# Tuning a minibinder against a Sphingomonas GreA/GreB-domain protein

The target is a Sphingomonas protein containing a transcription elongation factor GreA/GreB C-terminal domain. The sequence used may cover only one domain.

Target sequence: MLESVALAAHGQAELWAALHKDAAFHLAACERHCLIALALSADDDVAAHLLLKKVKLARIVARRALPPDVARLDSRVAYRLGGQQAGEVRLCRPPAVECGGVDVAGLLGAGLIGLAAGQSVLWPGSDGRLATLEVLSVR

Starting binder, 81 residues: MSFKNLSKKERIKELRKIFKEKNKEDIIDVIEGALEDSGDFSKEFREVLLEEGDVIENFDFNSFLIIKKAYKKTKKIIEKN

The site is mostly helical. There the target presents hydrophobic Ile36, Leu40 and Leu52, histidines 10, 33 and 49, acidic Glu14, Asp43 and Asp45, and basic Arg32, Lys53 and Lys56. The starting binder meets it with helices 3 and 4 and the loop between them.

Every structure and outcome here is predicted, and none is measured. Each round makes replacements in the incumbent, the best binder so far.

## Round 1: F59N/N62Q/K72F

Problem: Binder loop residue Phe59 hydrogen-bonds through backbone to target His49. In helix 4, Asn62 grazes target His10 and Lys72 rests on target Ser41. Would this variant beat the incumbent?

Solution: Probably not; it is predicted to fall short. Asn59 meets target His10, Gln62 has no lasting partner, and Phe72 stays on target Ser41. The binder shifts, pulling its Leu49 and Leu50 off target Ile36, Ala37 and Leu40. That lost hydrophobic packing may explain the decline.

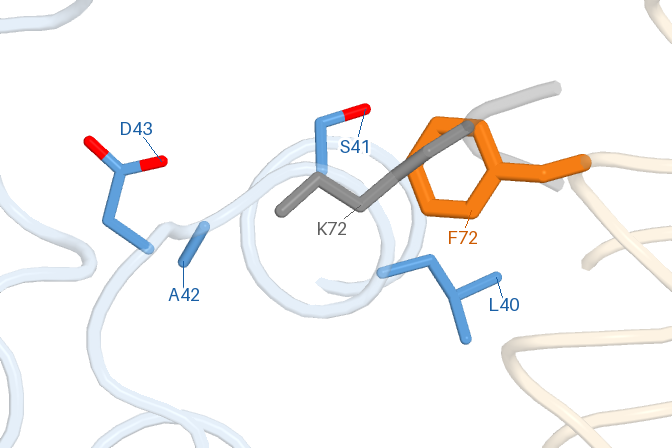
K72F beside target Leu40, Ser41, Ala42 and Asp43, with the old side chain gray, the new one orange and target residues blue. These views use one predicted model apiece and draw its polar contacts as dashes; a bond that most other predictions lack is treated as absent in the text.

## Round 2: K68F

Problem: Binder Lys68, in helix 4, lies against target Leu40, salt-bridges target Asp45 and hydrogen-bonds to target Ala42's backbone. Is phenylalanine a gain or a loss?

Solution: Seemingly a large loss, with no reliable placement predicted. A ring could supply packing, but neither the charge nor the hydrogen-bond donor this spot appears to need.

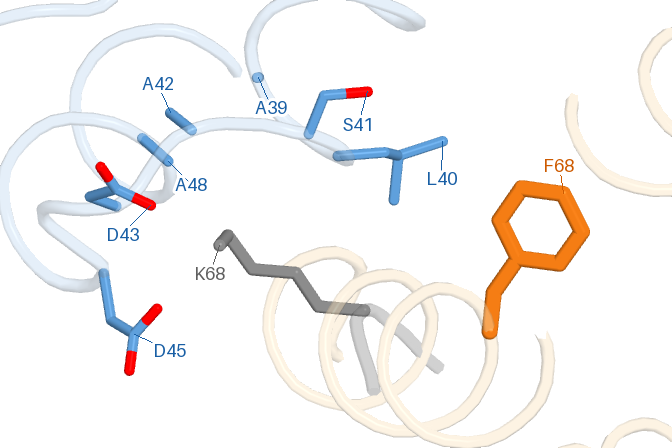
K68F, overlaid on the earlier pose, near target Leu40, Ala42 and Asp45.

## Round 3: D40E/L65R

Problem: Binder loop residue Asp40 has no lasting target contact, while Leu65 in helix 4 leans on target Asp45. Does this pair improve, impair or maintain binding?

Solution: It likely improves predicted binding, and both replacements carry forward. Glu40 remains unengaged, while Arg65 keeps the packing and adds a salt bridge to target Asp45. Giving that carboxylate a positive neighbor is the plausible reason, though neither replacement is tested alone.

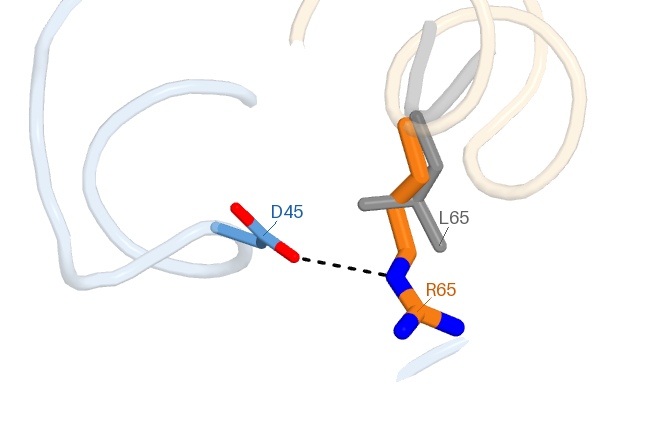
L65R beside target Asp45.

## Round 4: I56D/N58D/N62E

Problem: In the binder's loop, Ile56 covers target Leu40 and Leu52, and Asn58 hydrogen-bonds to target Lys56. Binder Asn62 brushes target His10. What consequence do these acids have?

Solution: Predicted binding becomes much weaker, with no dependable pose. Putting a charge against the leucines is probably costly, but the other replacements may contribute.

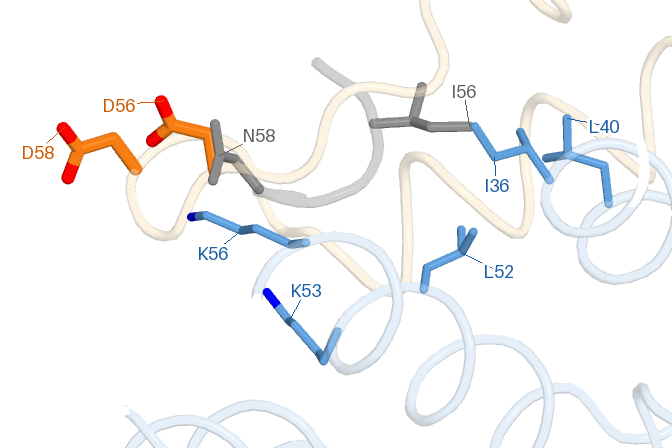
I56D and N58D, overlaid on the earlier pose, near target Leu40, Leu52 and Lys56.

## Round 5: L15K/N58E

Problem: Binder Leu15, in helix 1, has no regular target partner; binder Asn58 bonds to target Lys56. Would ordering this variant give you a better binder?

Solution: No, a worse one is predicted. Lys15 stays unengaged, and in a shifted pose Glu58 sits near target Glu14. Repulsion may be responsible, along with binder Leu50 leaving target Ile36 and Ala37.

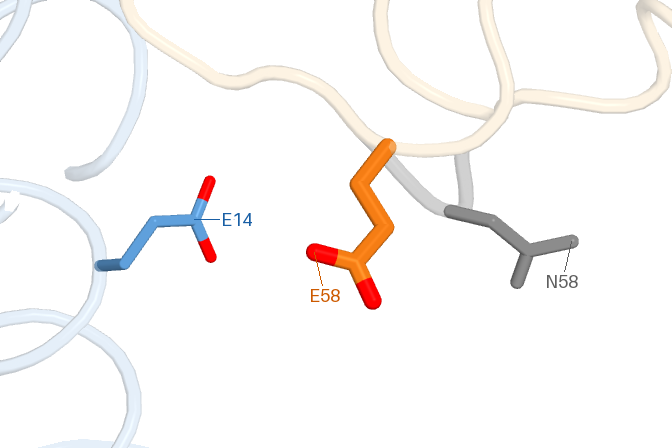
N58E near target Glu14, with the old binder overlaid on the new pose.

## Round 6: I27Y

Problem: Binder Ile27, in helix 2, makes no sustained target contact. If built, would the tyrosine variant outdo the incumbent?

Solution: Probably not; it is predicted to fall far short. Tyr27 finds no partner either, and binder Leu50 loses target Ile36. The contacts hardly explain so large a drop.

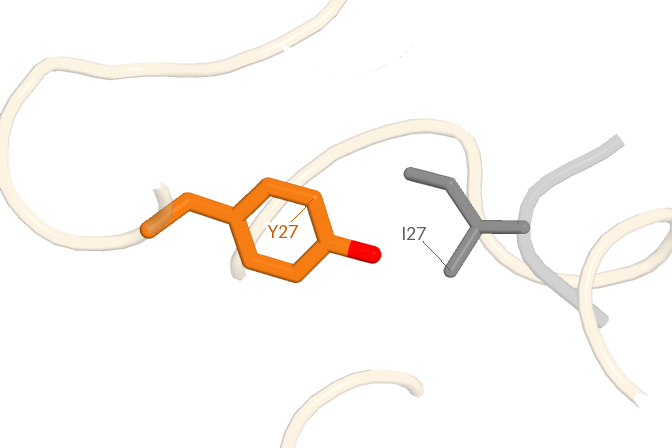
I27Y, with the old binder overlaid on the new pose and no target residue close enough to draw.

## Round 7: G53A

Problem: Binder loop residue Gly53 skims target Arg32 and Ile36. Would you call alanine a gain or a loss?

Solution: Seemingly neither; the prediction is a wash, so the incumbent stays. The new methyl rests on target Ile36, a contact perhaps too small to matter.

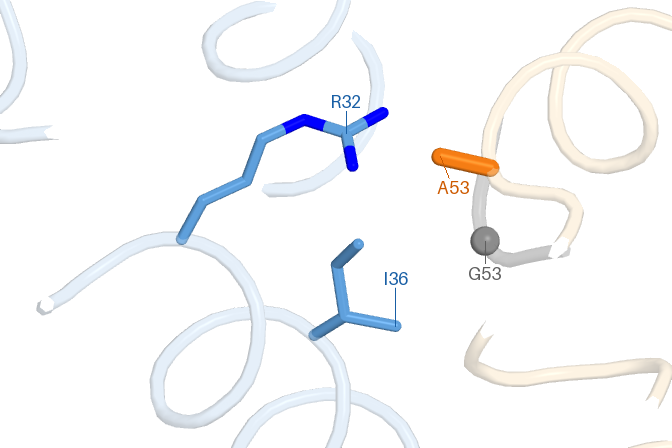
G53A beside target Arg32 and Ile36.

## Round 8: F59N

Problem: Binder Phe59 makes its backbone hydrogen bond to target His49. Does asparagine alone improve, impair or maintain binding?

Solution: It likely impairs predicted binding severely. Asn59 only grazes target His10, and the bond is gone. Since asparagine has the same backbone groups, the effect is probably indirect, perhaps through the loop's shape in this design.

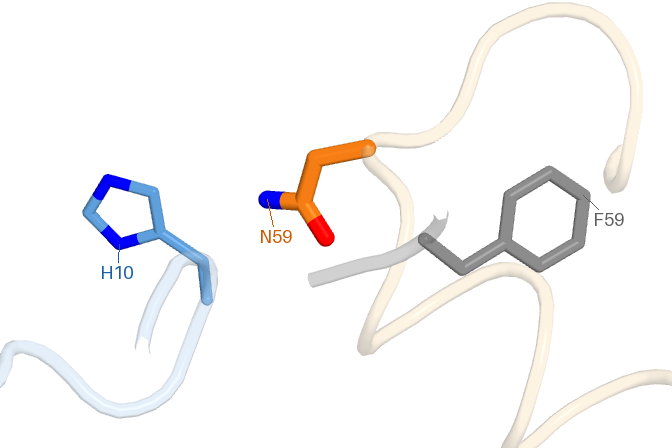
F59N near target His10, with the old binder overlaid on the new pose.

## Round 9: G33V

Problem: Binder Gly33, in helix 2, has no steady hold on the target. What consequence does valine have?

Solution: Essentially none; predicted binding is unchanged and the incumbent stays. Val33 also has nothing to pack against, which may explain the tie. Binder Lys72 loses a hydrogen bond to target Ala42's backbone at little apparent cost.

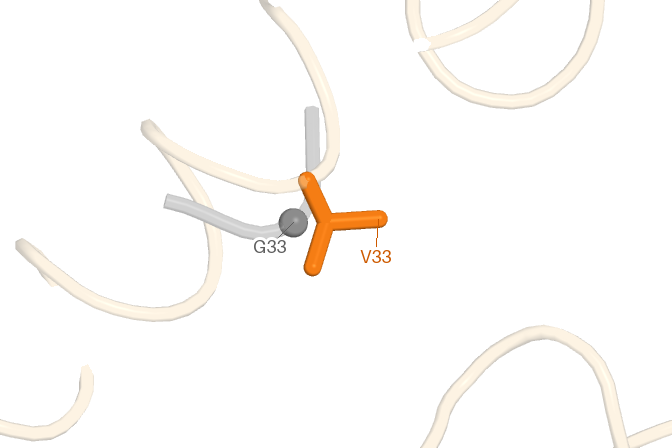
G33V, with no target residue close enough to draw.

## Round 10: K68F

Problem: Binder Lys68 still contacts target Leu40, Ala42 and Asp45, and binder Arg65 now shares that aspartate. Would ordering the phenylalanine variant give you a better binder?

Solution: No, a far worse one is predicted, again without a trustworthy pose. The arginine apparently cannot stand in for the lysine.

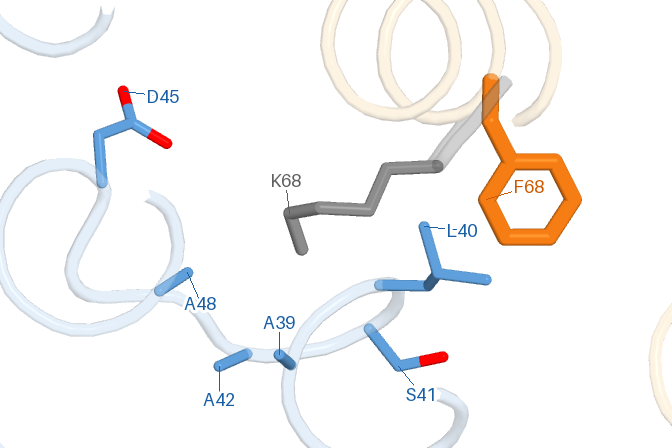
K68F beside target Leu40, Ala42 and Asp45.

## Round 11: F64H/Y71I

Problem: In binder helix 4, Phe64 nestles against target Ala48, His49 and Leu52, and Tyr71 against target Leu40. Would this variant beat the incumbent?

Solution: Probably not; it is predicted to fall far short and has no clear placement. Histidine is more polar than phenylalanine and isoleucine is shorter than tyrosine, so either could spoil the hydrophobic fit.

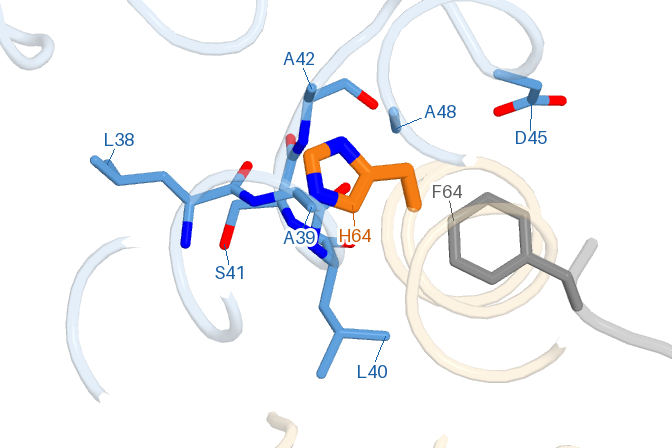
F64H, overlaid on the earlier pose, near target Leu40, Asp45 and Ala48.

## Round 12: G33V/V48I/F59N

Problem: Binder Gly33 in helix 2 and Val48 in helix 3 lack target partners, while Phe59 has its backbone bond to target His49. Is the combination a gain or a loss?

Solution: Seemingly a gain in predicted binding, and all three carry forward. The pose shifts: Val33 settles on target His33, Ile36 and Ala37, Asn59 meets target His10, and Ile48 remains unengaged. Binder Asp26 and Asp29 form salt bridges with target Lys53 and Arg32, respectively, while binder Leu50 leaves target Ile36 and Ala37.

Recruiting helix 2 probably drives the gain. G33V alone was neutral and F59N alone harmful, but V48I is never isolated, so credit goes to the combination.

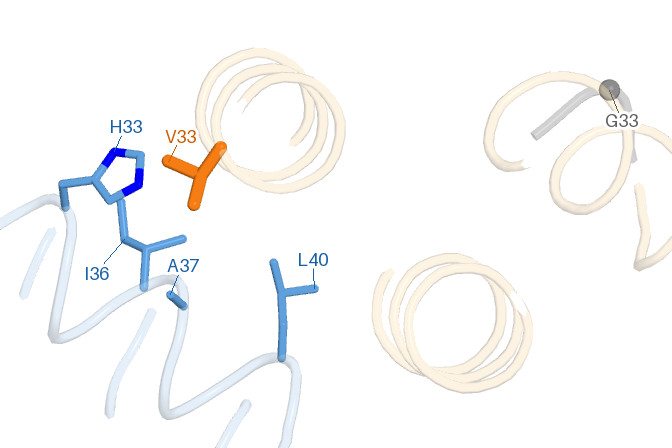
G33V against target His33, Ile36 and Ala37, with the old binder overlaid on the new pose.

## Round 13: N59H/R65I/K68F

Problem: Binder Asn59 touches target His10. Binder Arg65 and Lys68 both salt-bridge target Asp45, and the lysine also bonds to the backbone of target Ala39, Leu40 and Ala42. Does this set improve, impair or maintain binding?

Solution: It likely impairs predicted binding greatly, leaving no credible pose. Stripping both positive partners from target Asp45 is the probable cause, consistent with K68F alone.

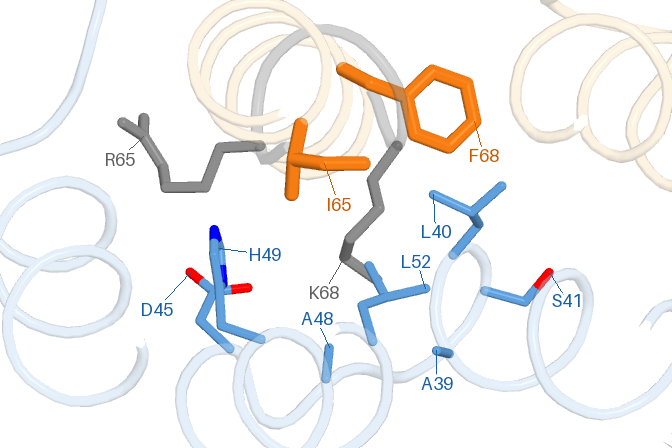
K68F and R65I near target Leu40, Asp45 and His49.

## Round 14: S42A/I67L

Problem: Binder Ser42, in helix 3, has no lasting target contact, and Ile67 in helix 4 just brushes target Leu40. What consequence does this pair have?

Solution: Predicted binding becomes much weaker, and the placement uncertain. The contacts do not explain this; the binder's own fold may be disturbed.

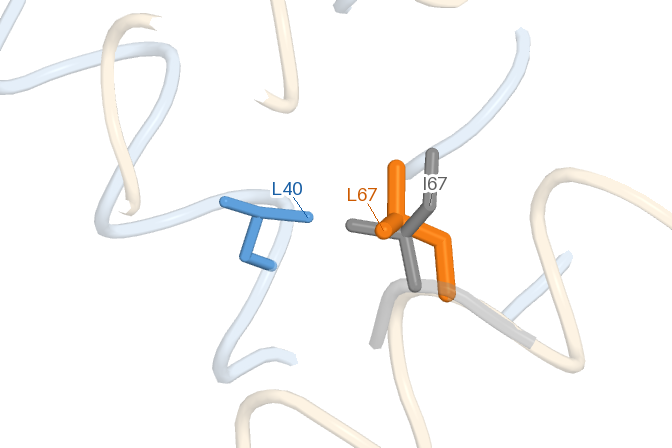
I67L near target Leu40.

## Round 15: D26S/V33I/F64M

Problem: Binder Asp26 salt-bridges target Lys53 and touches target Lys56. Binder Val33 sits on target His33, Ile36 and Ala37, and binder Phe64 on target His49 and Leu52. Would ordering this variant give you a better binder?

Solution: No, a far worse one is predicted, with no reliable pose. It removes a charge, enlarges a side chain that may already fit snugly, and trades a ring for a flexible chain. Any of these could be responsible.

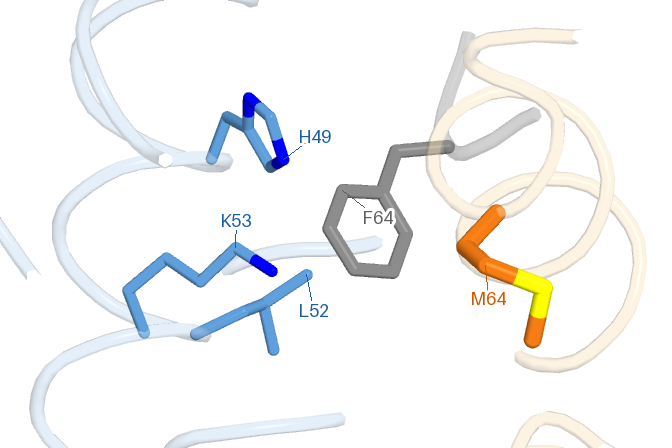
F64M, overlaid on the earlier pose, near target His49, Leu52 and Lys53.

## Round 16: I27Y

Problem: Binder Ile27, in helix 2, still lacks a target partner. If built on the present incumbent, would the tyrosine variant beat it?

Solution: Most likely, yes, by prediction, and it becomes the incumbent. Tyr27 hydrogen-bonds to target His49, while binder Asp29 and Val30 gain packing on target Arg32 and Ile36, respectively. Unlike in round 6, helix 2 now lies on the target, which presumably puts the histidine within the tyrosine's reach.

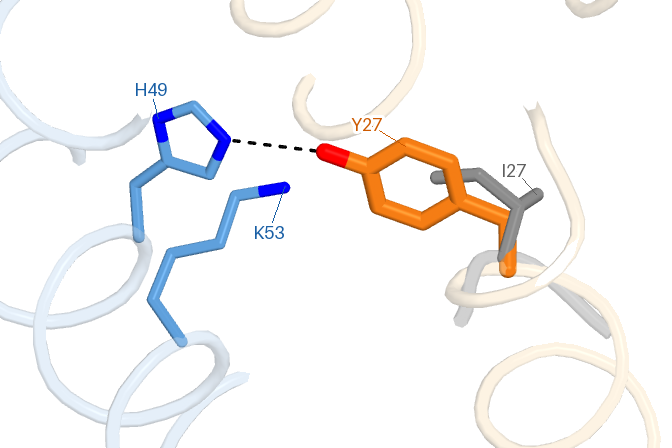
I27Y beside target His49 and Lys53.

## Round 17: D26N/S42A

Problem: Binder Asp26 pairs with target Lys53 and leans on target Lys56, while binder Ser42 has no target partner. Is this variant a gain or a loss?

Solution: Seemingly a large loss in predicted binding. Asn26 loses the salt bridge and only skims target Lys56; Ala42 remains unengaged. Binder Val30 leaves target Ile36 and Leu52, and binder Asp37 loses its hydrogen bond to target His33. The missing charge may loosen helix 2, although S42A also featured in round 14's decline.

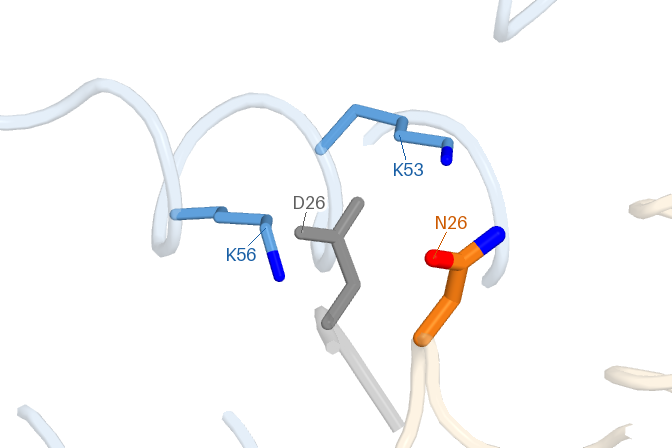
D26N beside target Lys53 and Lys56.

## Round 18: L15R/F64A

Problem: Binder Leu15 has no regular target contact, whereas binder Phe64 packs against target Asp45, Ala48, His49 and Leu52. Does this pair improve, impair or maintain binding?

Solution: It likely impairs predicted binding severely. The binder adopts a different pose, in which Ala64 is unengaged. Arg15 reaches the ring's former partners, salt-bridges target Asp45 and bonds to the backbone of target Ala39, Leu40 and Ala42. These contacts apparently cannot repay the loss of the ring and the earlier arrangement.

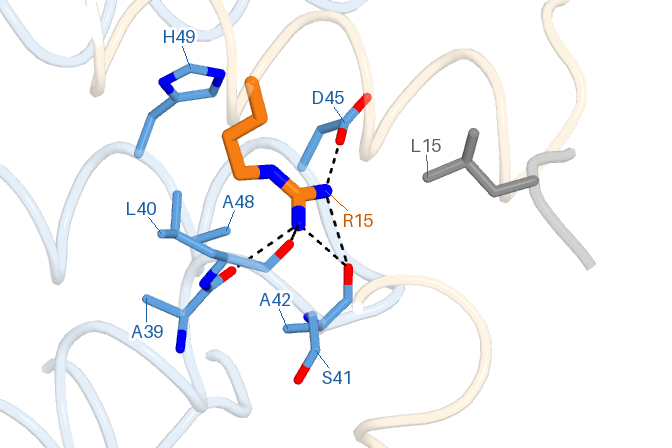
L15R near target Leu40, Ala42, Asp45 and His49, with the old binder overlaid on the new pose.

## What this target wants from a binder

The best design comes from round 16 and carries I27Y/G33V/D40E/V48I/F59N/L65R. It is predicted to bind far better than the start, through a confidently modelled interface on helices 2 and 4.

Final sequence: MSFKNLSKKERIKELRKIFKEKNKEDYIDVIEVALEDSGEFSKEFREILLEEGDVIENNDFNSFRIIKKAYKKTKKIIEKN

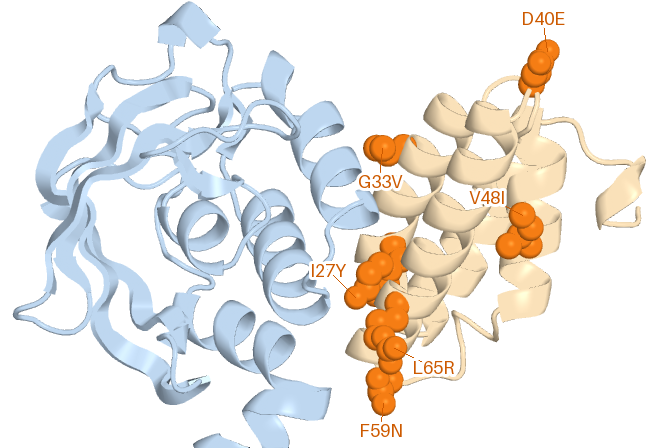
The whole final complex, with the target pale blue, the binder pale orange and side chains that differ from the start as orange spheres.

On binder helix 4, the predictions favor positive side chains around target Asp45: Arg65 and especially Lys68, which also bonds to target backbone. Binder Lys72 adds a salt bridge to target Asp43. Aromatic rings supply the packing, with binder Phe61 on target Val46 and His49, Phe64 on target Ala48, His49 and Leu52, and Tyr71 on target Leu40. Every variant lacking Phe64 fares far worse, though each carries other replacements too.

On binder helix 2, the predictions favor acids at 26 and 29, facing target Lys53 and Arg32, and compact hydrophobic valines at 30 and 33 over target Ile36. Binder Asp37 and Tyr27 offer hydrogen bonds to target His33 and His49, respectively. The tyrosine is favored only once this helix is engaged.

The predictions argue against phenylalanine at binder position 68 and, less conclusively, against neutralizing binder Asp26 or putting charge on the target's leucines. Acids near target Glu14 deserve caution, although binder Asp60 is tolerated there while also bonding to target His49 and Lys53. Judge each replacement in the current pose, since the same side chain can be predicted to hurt one design and help another.